Student: The target is the hydrogenase assembly chaperone HypC/HupF from Corynebacterium.

Target sequence: MCFGVPGKIIEVTAGPLPTGRVQYNAIASEPVKECSLMYLPEAEVGDYVLVQNKIAVTLMNEDEATECIEELRKNNLLDELPN

Starting nanobody: QVQLQESGGGLVMTGGSLRLSCAVSGRSSGKYFMAWFRQAPGKEREFVSGMSRNGSRTYSADSVKDRFTISRDKTKNTVYLQMNSLKPEDTAVYYCAAASFYTVGQEYLEEMYNYWGQGTQVTVSS

The two are predicted to dock like this:
């Protein structure tokens, strides 16, 4: 069960404190937010993440993210974004 | 879906070595957090070793971390468990597992893994 809106990584900045830009395509405005990839340094552009307090904590592939987004849509939960 | 098939189990003497293989097939077969679990008779299944999707980060239970090494051949979609200095306590059925979600800090939990192989028996004799 997915606990939050997955966002797609569209940009990664490598280094000792890696960061990612994450686009929430399931949200109408398609917002882009920055997060830390400090715990998921293997994350790549095209991967999906769940973000808590601006830190990516869950990594998933597109198939799993699509299923999660469809479940959230069916339950009318896509108007909520992580911080 | 993803299918996992283990091989390489068998009988080995104490102090010996074995290498287990896990063939991974199906959609997106290269994009899973992979792990080995084992279950000895009368015990619950326990985490042995795991590896991030690209192989850059590995995790091992304390009881095996100096003896077992998980690895991956990216071109063959195959995950390996090299087991050295085997002990009778390592006798178990070894399972390959895959997770389509990876949540930081939960790599040791069975519940994180949604695809499982059928297992391969490893027996270590005195």

Tutor: All the structures and outcomes here come from computational predictions of the binding interface, not from measurements.

Student: What do S100I, F101K and T103L do to the binder?

Tutor: Predicted affinity decreases sharply. In the starting CDR3 loop, S100 and T103 hydrogen-bond to the target's E64 and T58 respectively, while F101 rests against its M60 and E64 (numbering runs sequentially along each chain). The new design cannot be placed reliably, and no single change can be blamed.

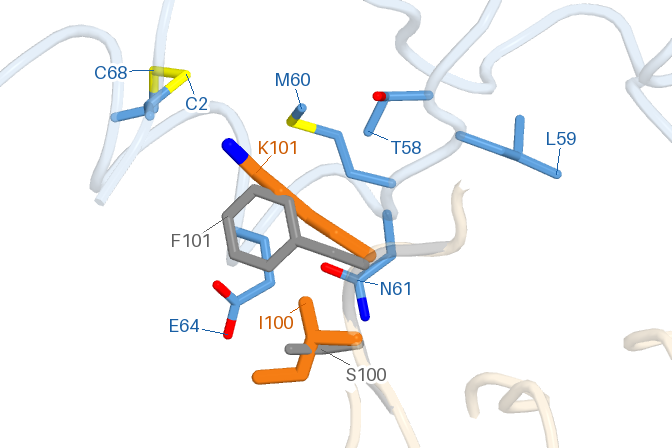
F101K and S100I are overlaid on the earlier pose near target M60 and E64, with old side chains gray, new ones orange and target residues blue. Dashes in these pictures mark polar contacts in a single prediction; the description keeps to bonds found in a majority of the models.

Student: What about K31R, V104A and Q106L?

Tutor: Together they are predicted to be harmless, though the start remains the running best. R31 in CDR1 gains a salt bridge to target D47 and hydrogen bonds to N61, while the smaller A104 stops packing against target L40 and V57. Gain and loss may cancel; position 106 makes no lasting contact either way.

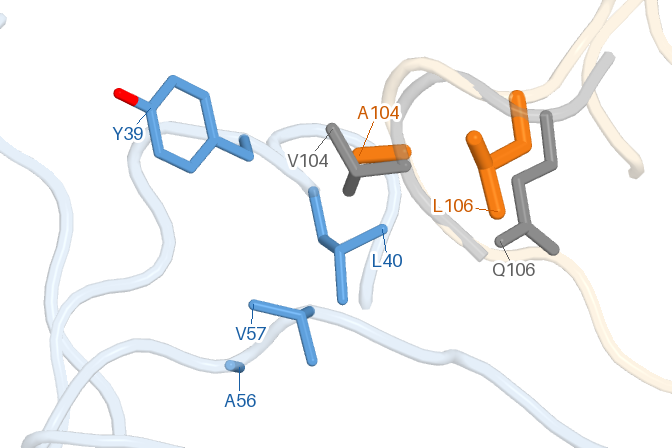
V104A and Q106L are shown with target Y39, L40 and V57.

Student: And S28W, S56K and Y102F?

Tutor: That design comes out behind in the prediction. Binder positions 28 and 56 lose faint contacts with target D63 and E42, while F102 keeps the tyrosine's contacts, so the cause is unclear.

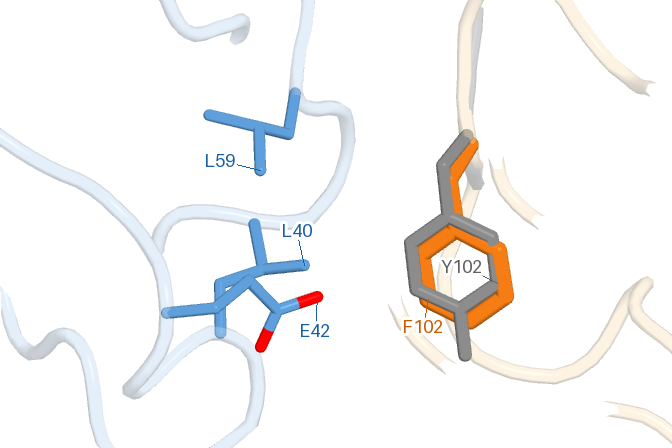
Y102F is shown with target L40, E42 and L59.

Student: How do S28N and N54D fare?

Tutor: They come out ahead in the prediction and are carried forward. In CDR1, N28 hydrogen-bonds to target D63, which the shorter serine only grazes. Position 54 brushes target E42 before and after, so N28 is the likelier contributor, though it is not tested alone.

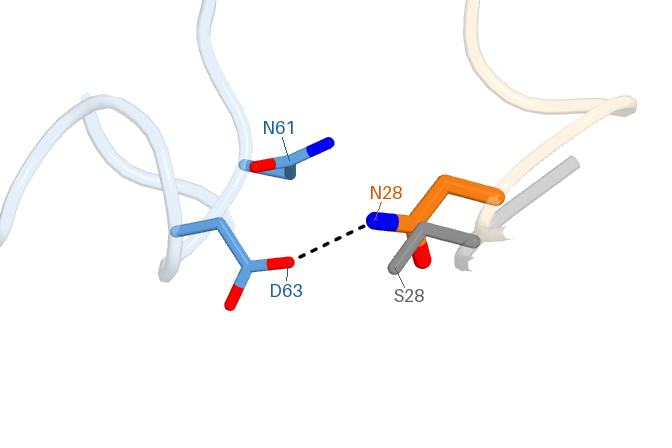
S28N appears beside target N61 and D63.

Student: What if we add S52R?

Tutor: Predicted affinity decreases. The serine in CDR2 hardly reaches target E42, whereas arginine forms a salt bridge with it and hydrogen-bonds to the target's Y39 backbone. Binder F101 loses its packing against target T58, but the contacts, mostly gains, do not readily explain the decline.

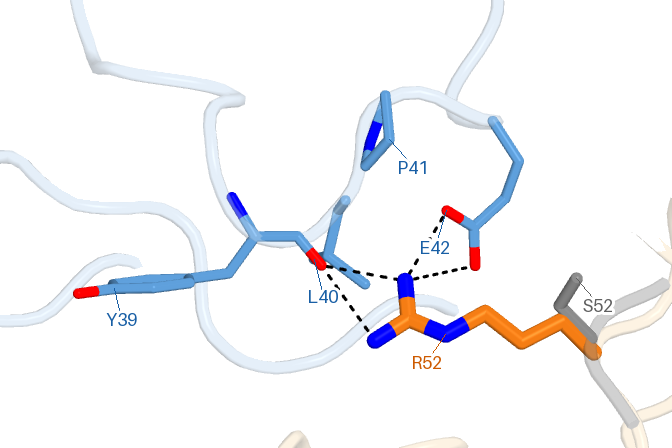
S52R is shown with target Y39, P41 and E42.

Student: And next door, R53M?

Tutor: It is predicted to be very harmful. Methionine still lies against target L59 but, being uncharged, loses arginine's salt bridge to target D47. That charge pair therefore appears important.

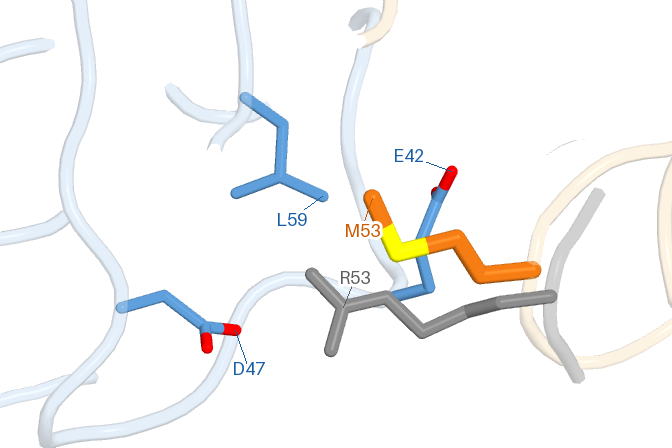
R53M appears with target E42, D47 and L59.

Student: What happens with Y102S and V104T?

Tutor: The design falls far behind in the prediction, with no dependable pose. In the running best, Y102 and V104 pair through their backbones with the target strand at L59 and V57, and both contact target L40. Small polar side chains probably suit this hydrophobic patch poorly.

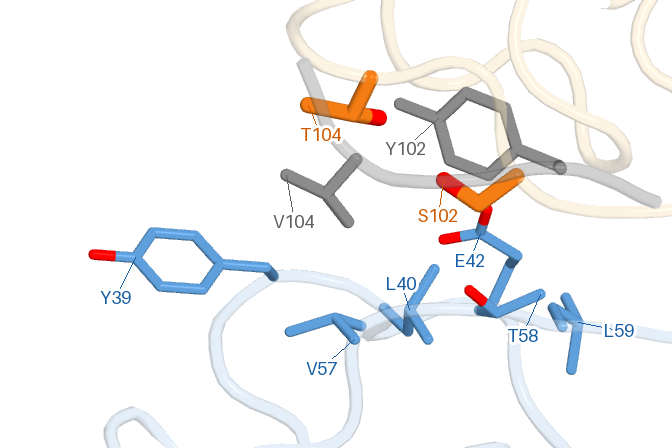
Y102S and V104T are overlaid on the earlier pose near target L40, V57 and L59.

Student: How about R57Y with T103Y?

Tutor: Predicted affinity decreases greatly, and the binder's placement becomes uncertain. Beforehand, R57 leans on target P41 and T103 hydrogen-bonds to target T58. A bulky ring may not fit between the strand-pairing residues, but either change could be responsible.

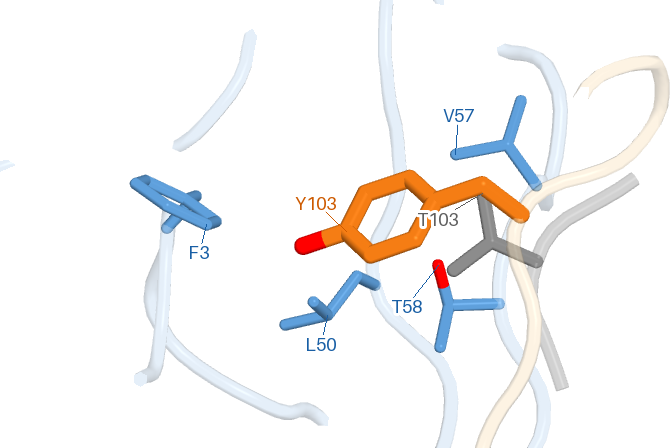
T103Y is shown with target F3, L50, V57 and T58.

Student: And R27K, S100G and Y102N?

Tutor: These are predicted to be very harmful. The original residues supply a salt bridge to target D63, packing against E64 and packing against L40, respectively. With no trustworthy new pose, we cannot tell which contacts survive.

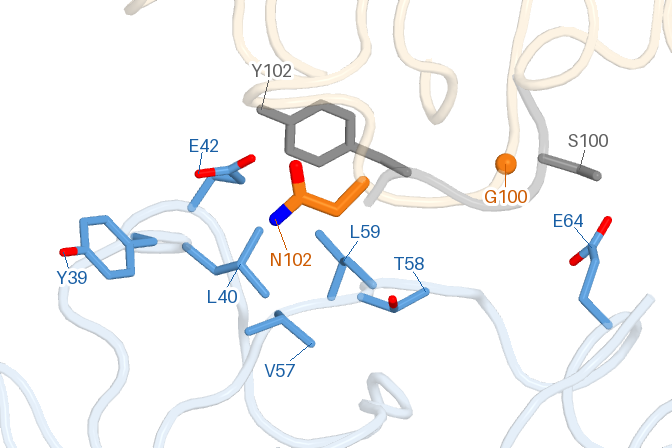
Y102N and S100G are overlaid on the earlier pose near target L40, L59 and E64.

Student: What do R27A and Y102F do?

Tutor: They come out far behind in the prediction. F102 again preserves the tyrosine's contacts, but alanine gives up CDR1's salt bridge to target D63. That loss is a plausible cause, although the missing tyrosine hydroxyl may also matter.

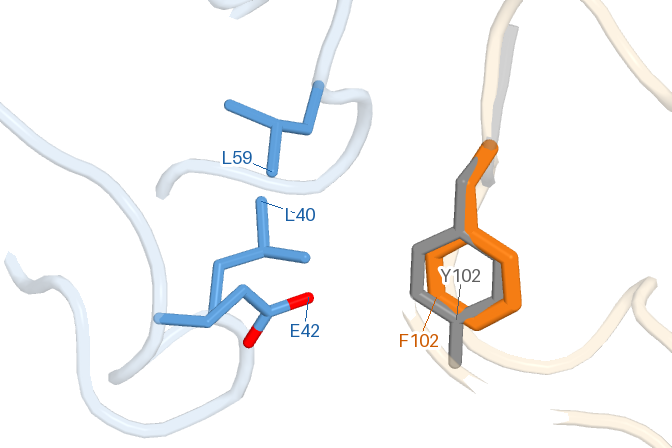
Y102F appears beside target L40, E42 and L59.

Student: How does Y102G do by itself?

Tutor: Predicted affinity decreases sharply, and the binder has no reliable placement. Glycine removes the ring that rests against target L40 and makes the backbone more flexible where it pairs with target L59. The side chain therefore seems important for anchoring CDR3.

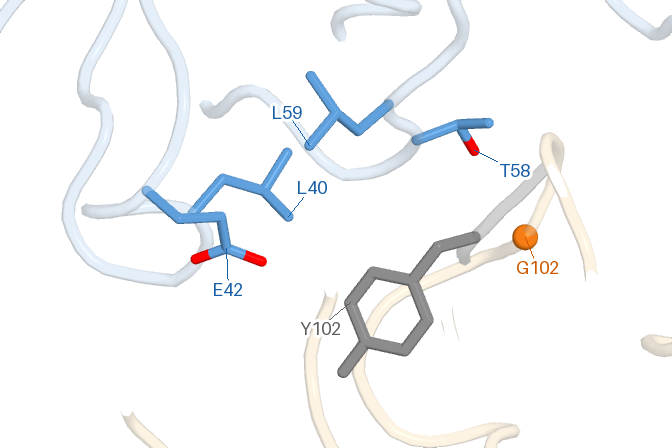
Y102G is overlaid on the earlier pose near target L40, E42, T58 and L59.

Student: What about F101R alone?

Tutor: Predicted affinity increases, making this the running best. Like phenylalanine, arginine lies against target T58, M60 and E64, but it adds a salt bridge to E64, contact with C2 and a hydrogen bond to the M1 backbone. Its long chain seems to preserve packing while bringing positive charge to an acidic helix. The earlier F101K comes with two other changes, so it does not test charge alone.

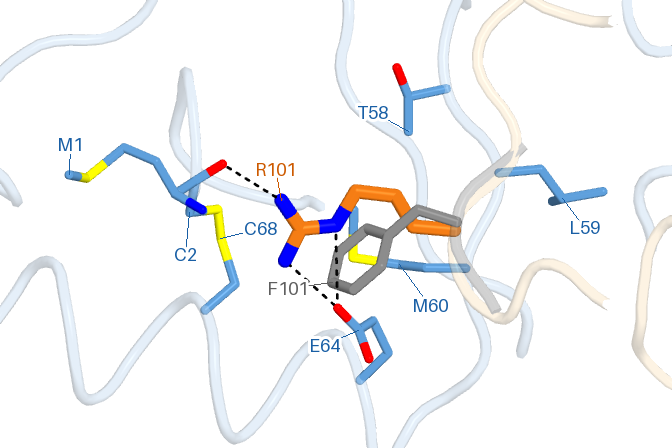
F101R is shown with target M1, C2, T58, M60 and E64.

Student: How do R53H and Y102M fare?

Tutor: The pair is predicted to be very harmful. The binder shifts, trading its contacts from these positions with target D47, E42, L40 and L59 for ones with A14, E44 and V12. The original residues probably help hold it in place.

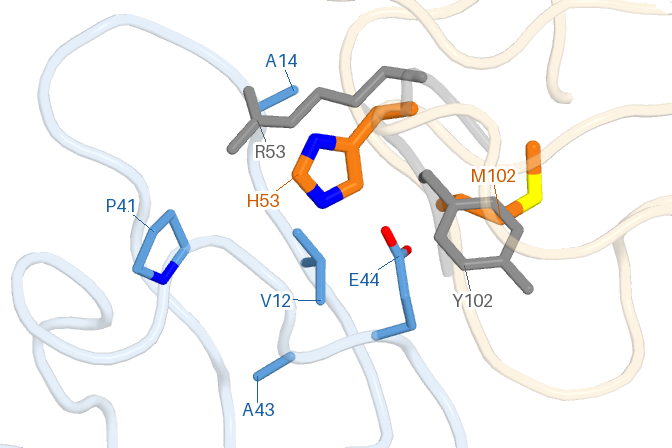
R53H and Y102M are shown near target V12, A14 and E44, with the old binder overlaid on the new pose.

Student: And D54H with V104I?

Tutor: Predicted affinity decreases steeply. H54 stays against target E42 and adds a hydrogen bond to E44, while I104 keeps all of valine's partners. The contacts leave this result unexplained.

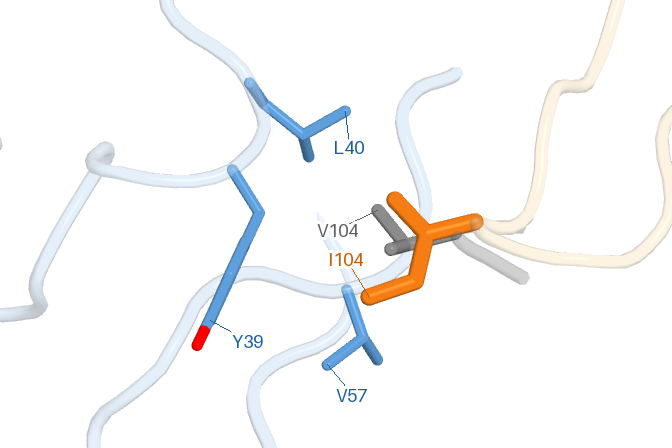
V104I appears with target Y39, L40 and V57.

Student: What about Y32N, Q106E and E110P?

Tutor: They are predicted to be helpful and join the running best. Position 32 in CDR1 loses a glancing contact with target N61, and neither it nor the two CDR3 positions steadily touches the target. Binder R101 gains a hydrogen bond to the target's E64 backbone and leaves M60. An indirect effect on loop shape is possible, but no change can be singled out.

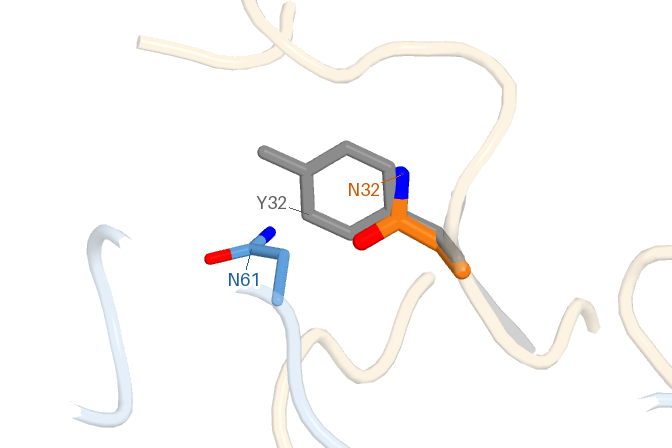
Y32N is shown beside target N61.

Student: What happens with R53P and R101L?

Tutor: This design comes out behind in the prediction. P53 still touches target E42, and L101 lies against target T58, M60 and E64, but the arginines' salt bridges to D47 and E64 are gone. Binder Y102 also leaves target L40. New contacts, including a salt bridge from binder K31 to target D47, apparently do not make up the difference.

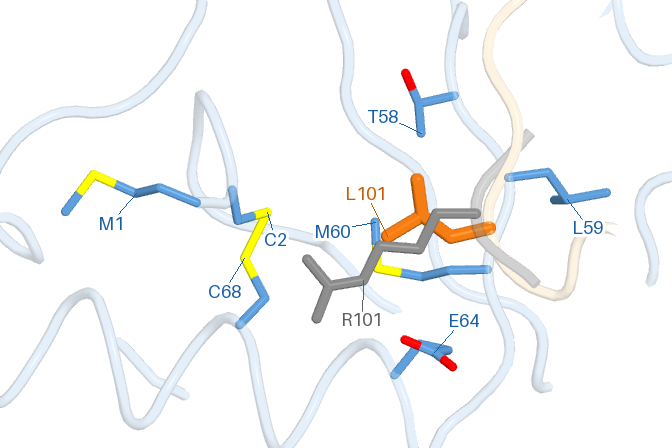
R101L appears with target T58, M60 and E64.

Student: And R27K on its own?

Tutor: It is predicted to be harmless, with no real gain, so the running best keeps arginine. Lysine makes the same salt bridge to target D63, suggesting that either positive side chain serves here.

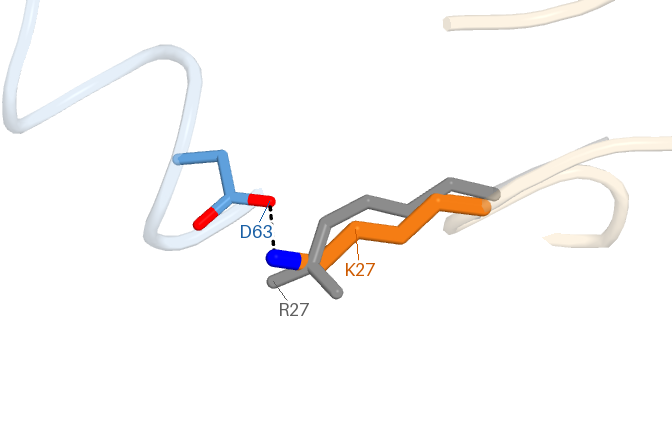
R27K is shown beside target D63.

Student: How about D54S, Y102L and Y115R?

Tutor: They come out far behind in the prediction. L102 keeps the backbone bond to target L59 but no longer packs against L40, S54 only grazes target E42, and position 115 has no lasting contact either way. Binder S100 and R101 also lose some contact with target E64. Losing the ring is a plausible cause, though the changes cannot be separated.

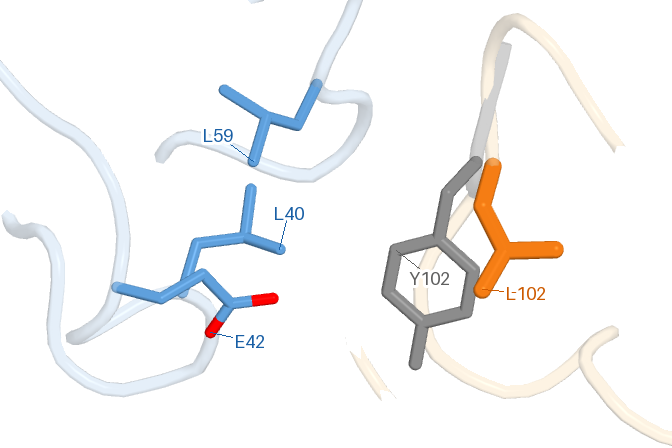
Y102L appears with target L40, E42 and L59.

Student: Which design is best overall?

Tutor: The one carrying S28N, Y32N, N54D, F101R, Q106E and E110P. It comes out far ahead of the start in the prediction, with a confidently modelled interface.

Final sequence: QVQLQESGGGLVMTGGSLRLSCAVSGRNSGKNFMAWFRQAPGKEREFVSGMSRDGSRTYSADSVKDRFTISRDKTKNTVYLQMNSLKPEDTAVYYCAAASRYTVGEEYLPEMYNYWGQGTQVTVSS

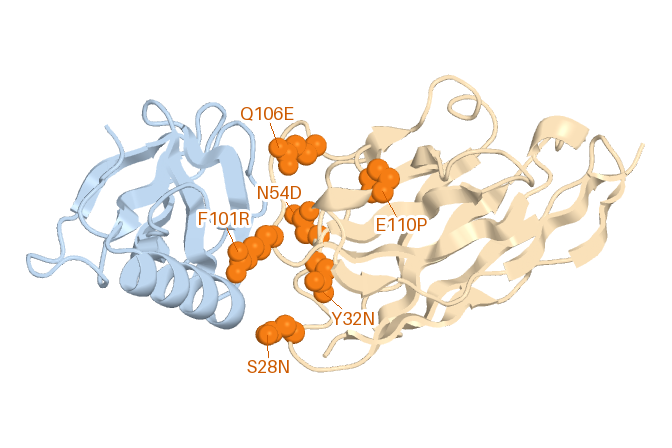
The whole final complex is shown with the target pale blue, the binder pale orange and the side chains that differ from the start as orange spheres.

Student: So what does this target want from a binder?

Tutor: The predictions favor a CDR3 that pairs backbone to backbone with the target strand at V57 and L59. That means tyrosine at binder position 102 against target L40, threonine at 103 hydrogen-bonding to target T58, and a compact hydrophobic residue such as valine at 104. Every design replacing Y102 falls behind, though only glycine is tested alone.

Around that core, they favor positive side chains facing particular acidic residues: arginine at binder 53 for target D47, arginine at 101 for target E64, and arginine or lysine at 27 for target D63. The binder's small polar N28 and S100 add hydrogen bonds to the same acidic helix.

They argue against removing those charges or shrinking position 102, and less certainly against bulk at 103. Nor is every added salt bridge favored: S52R reaches target E42, yet predicted affinity decreases.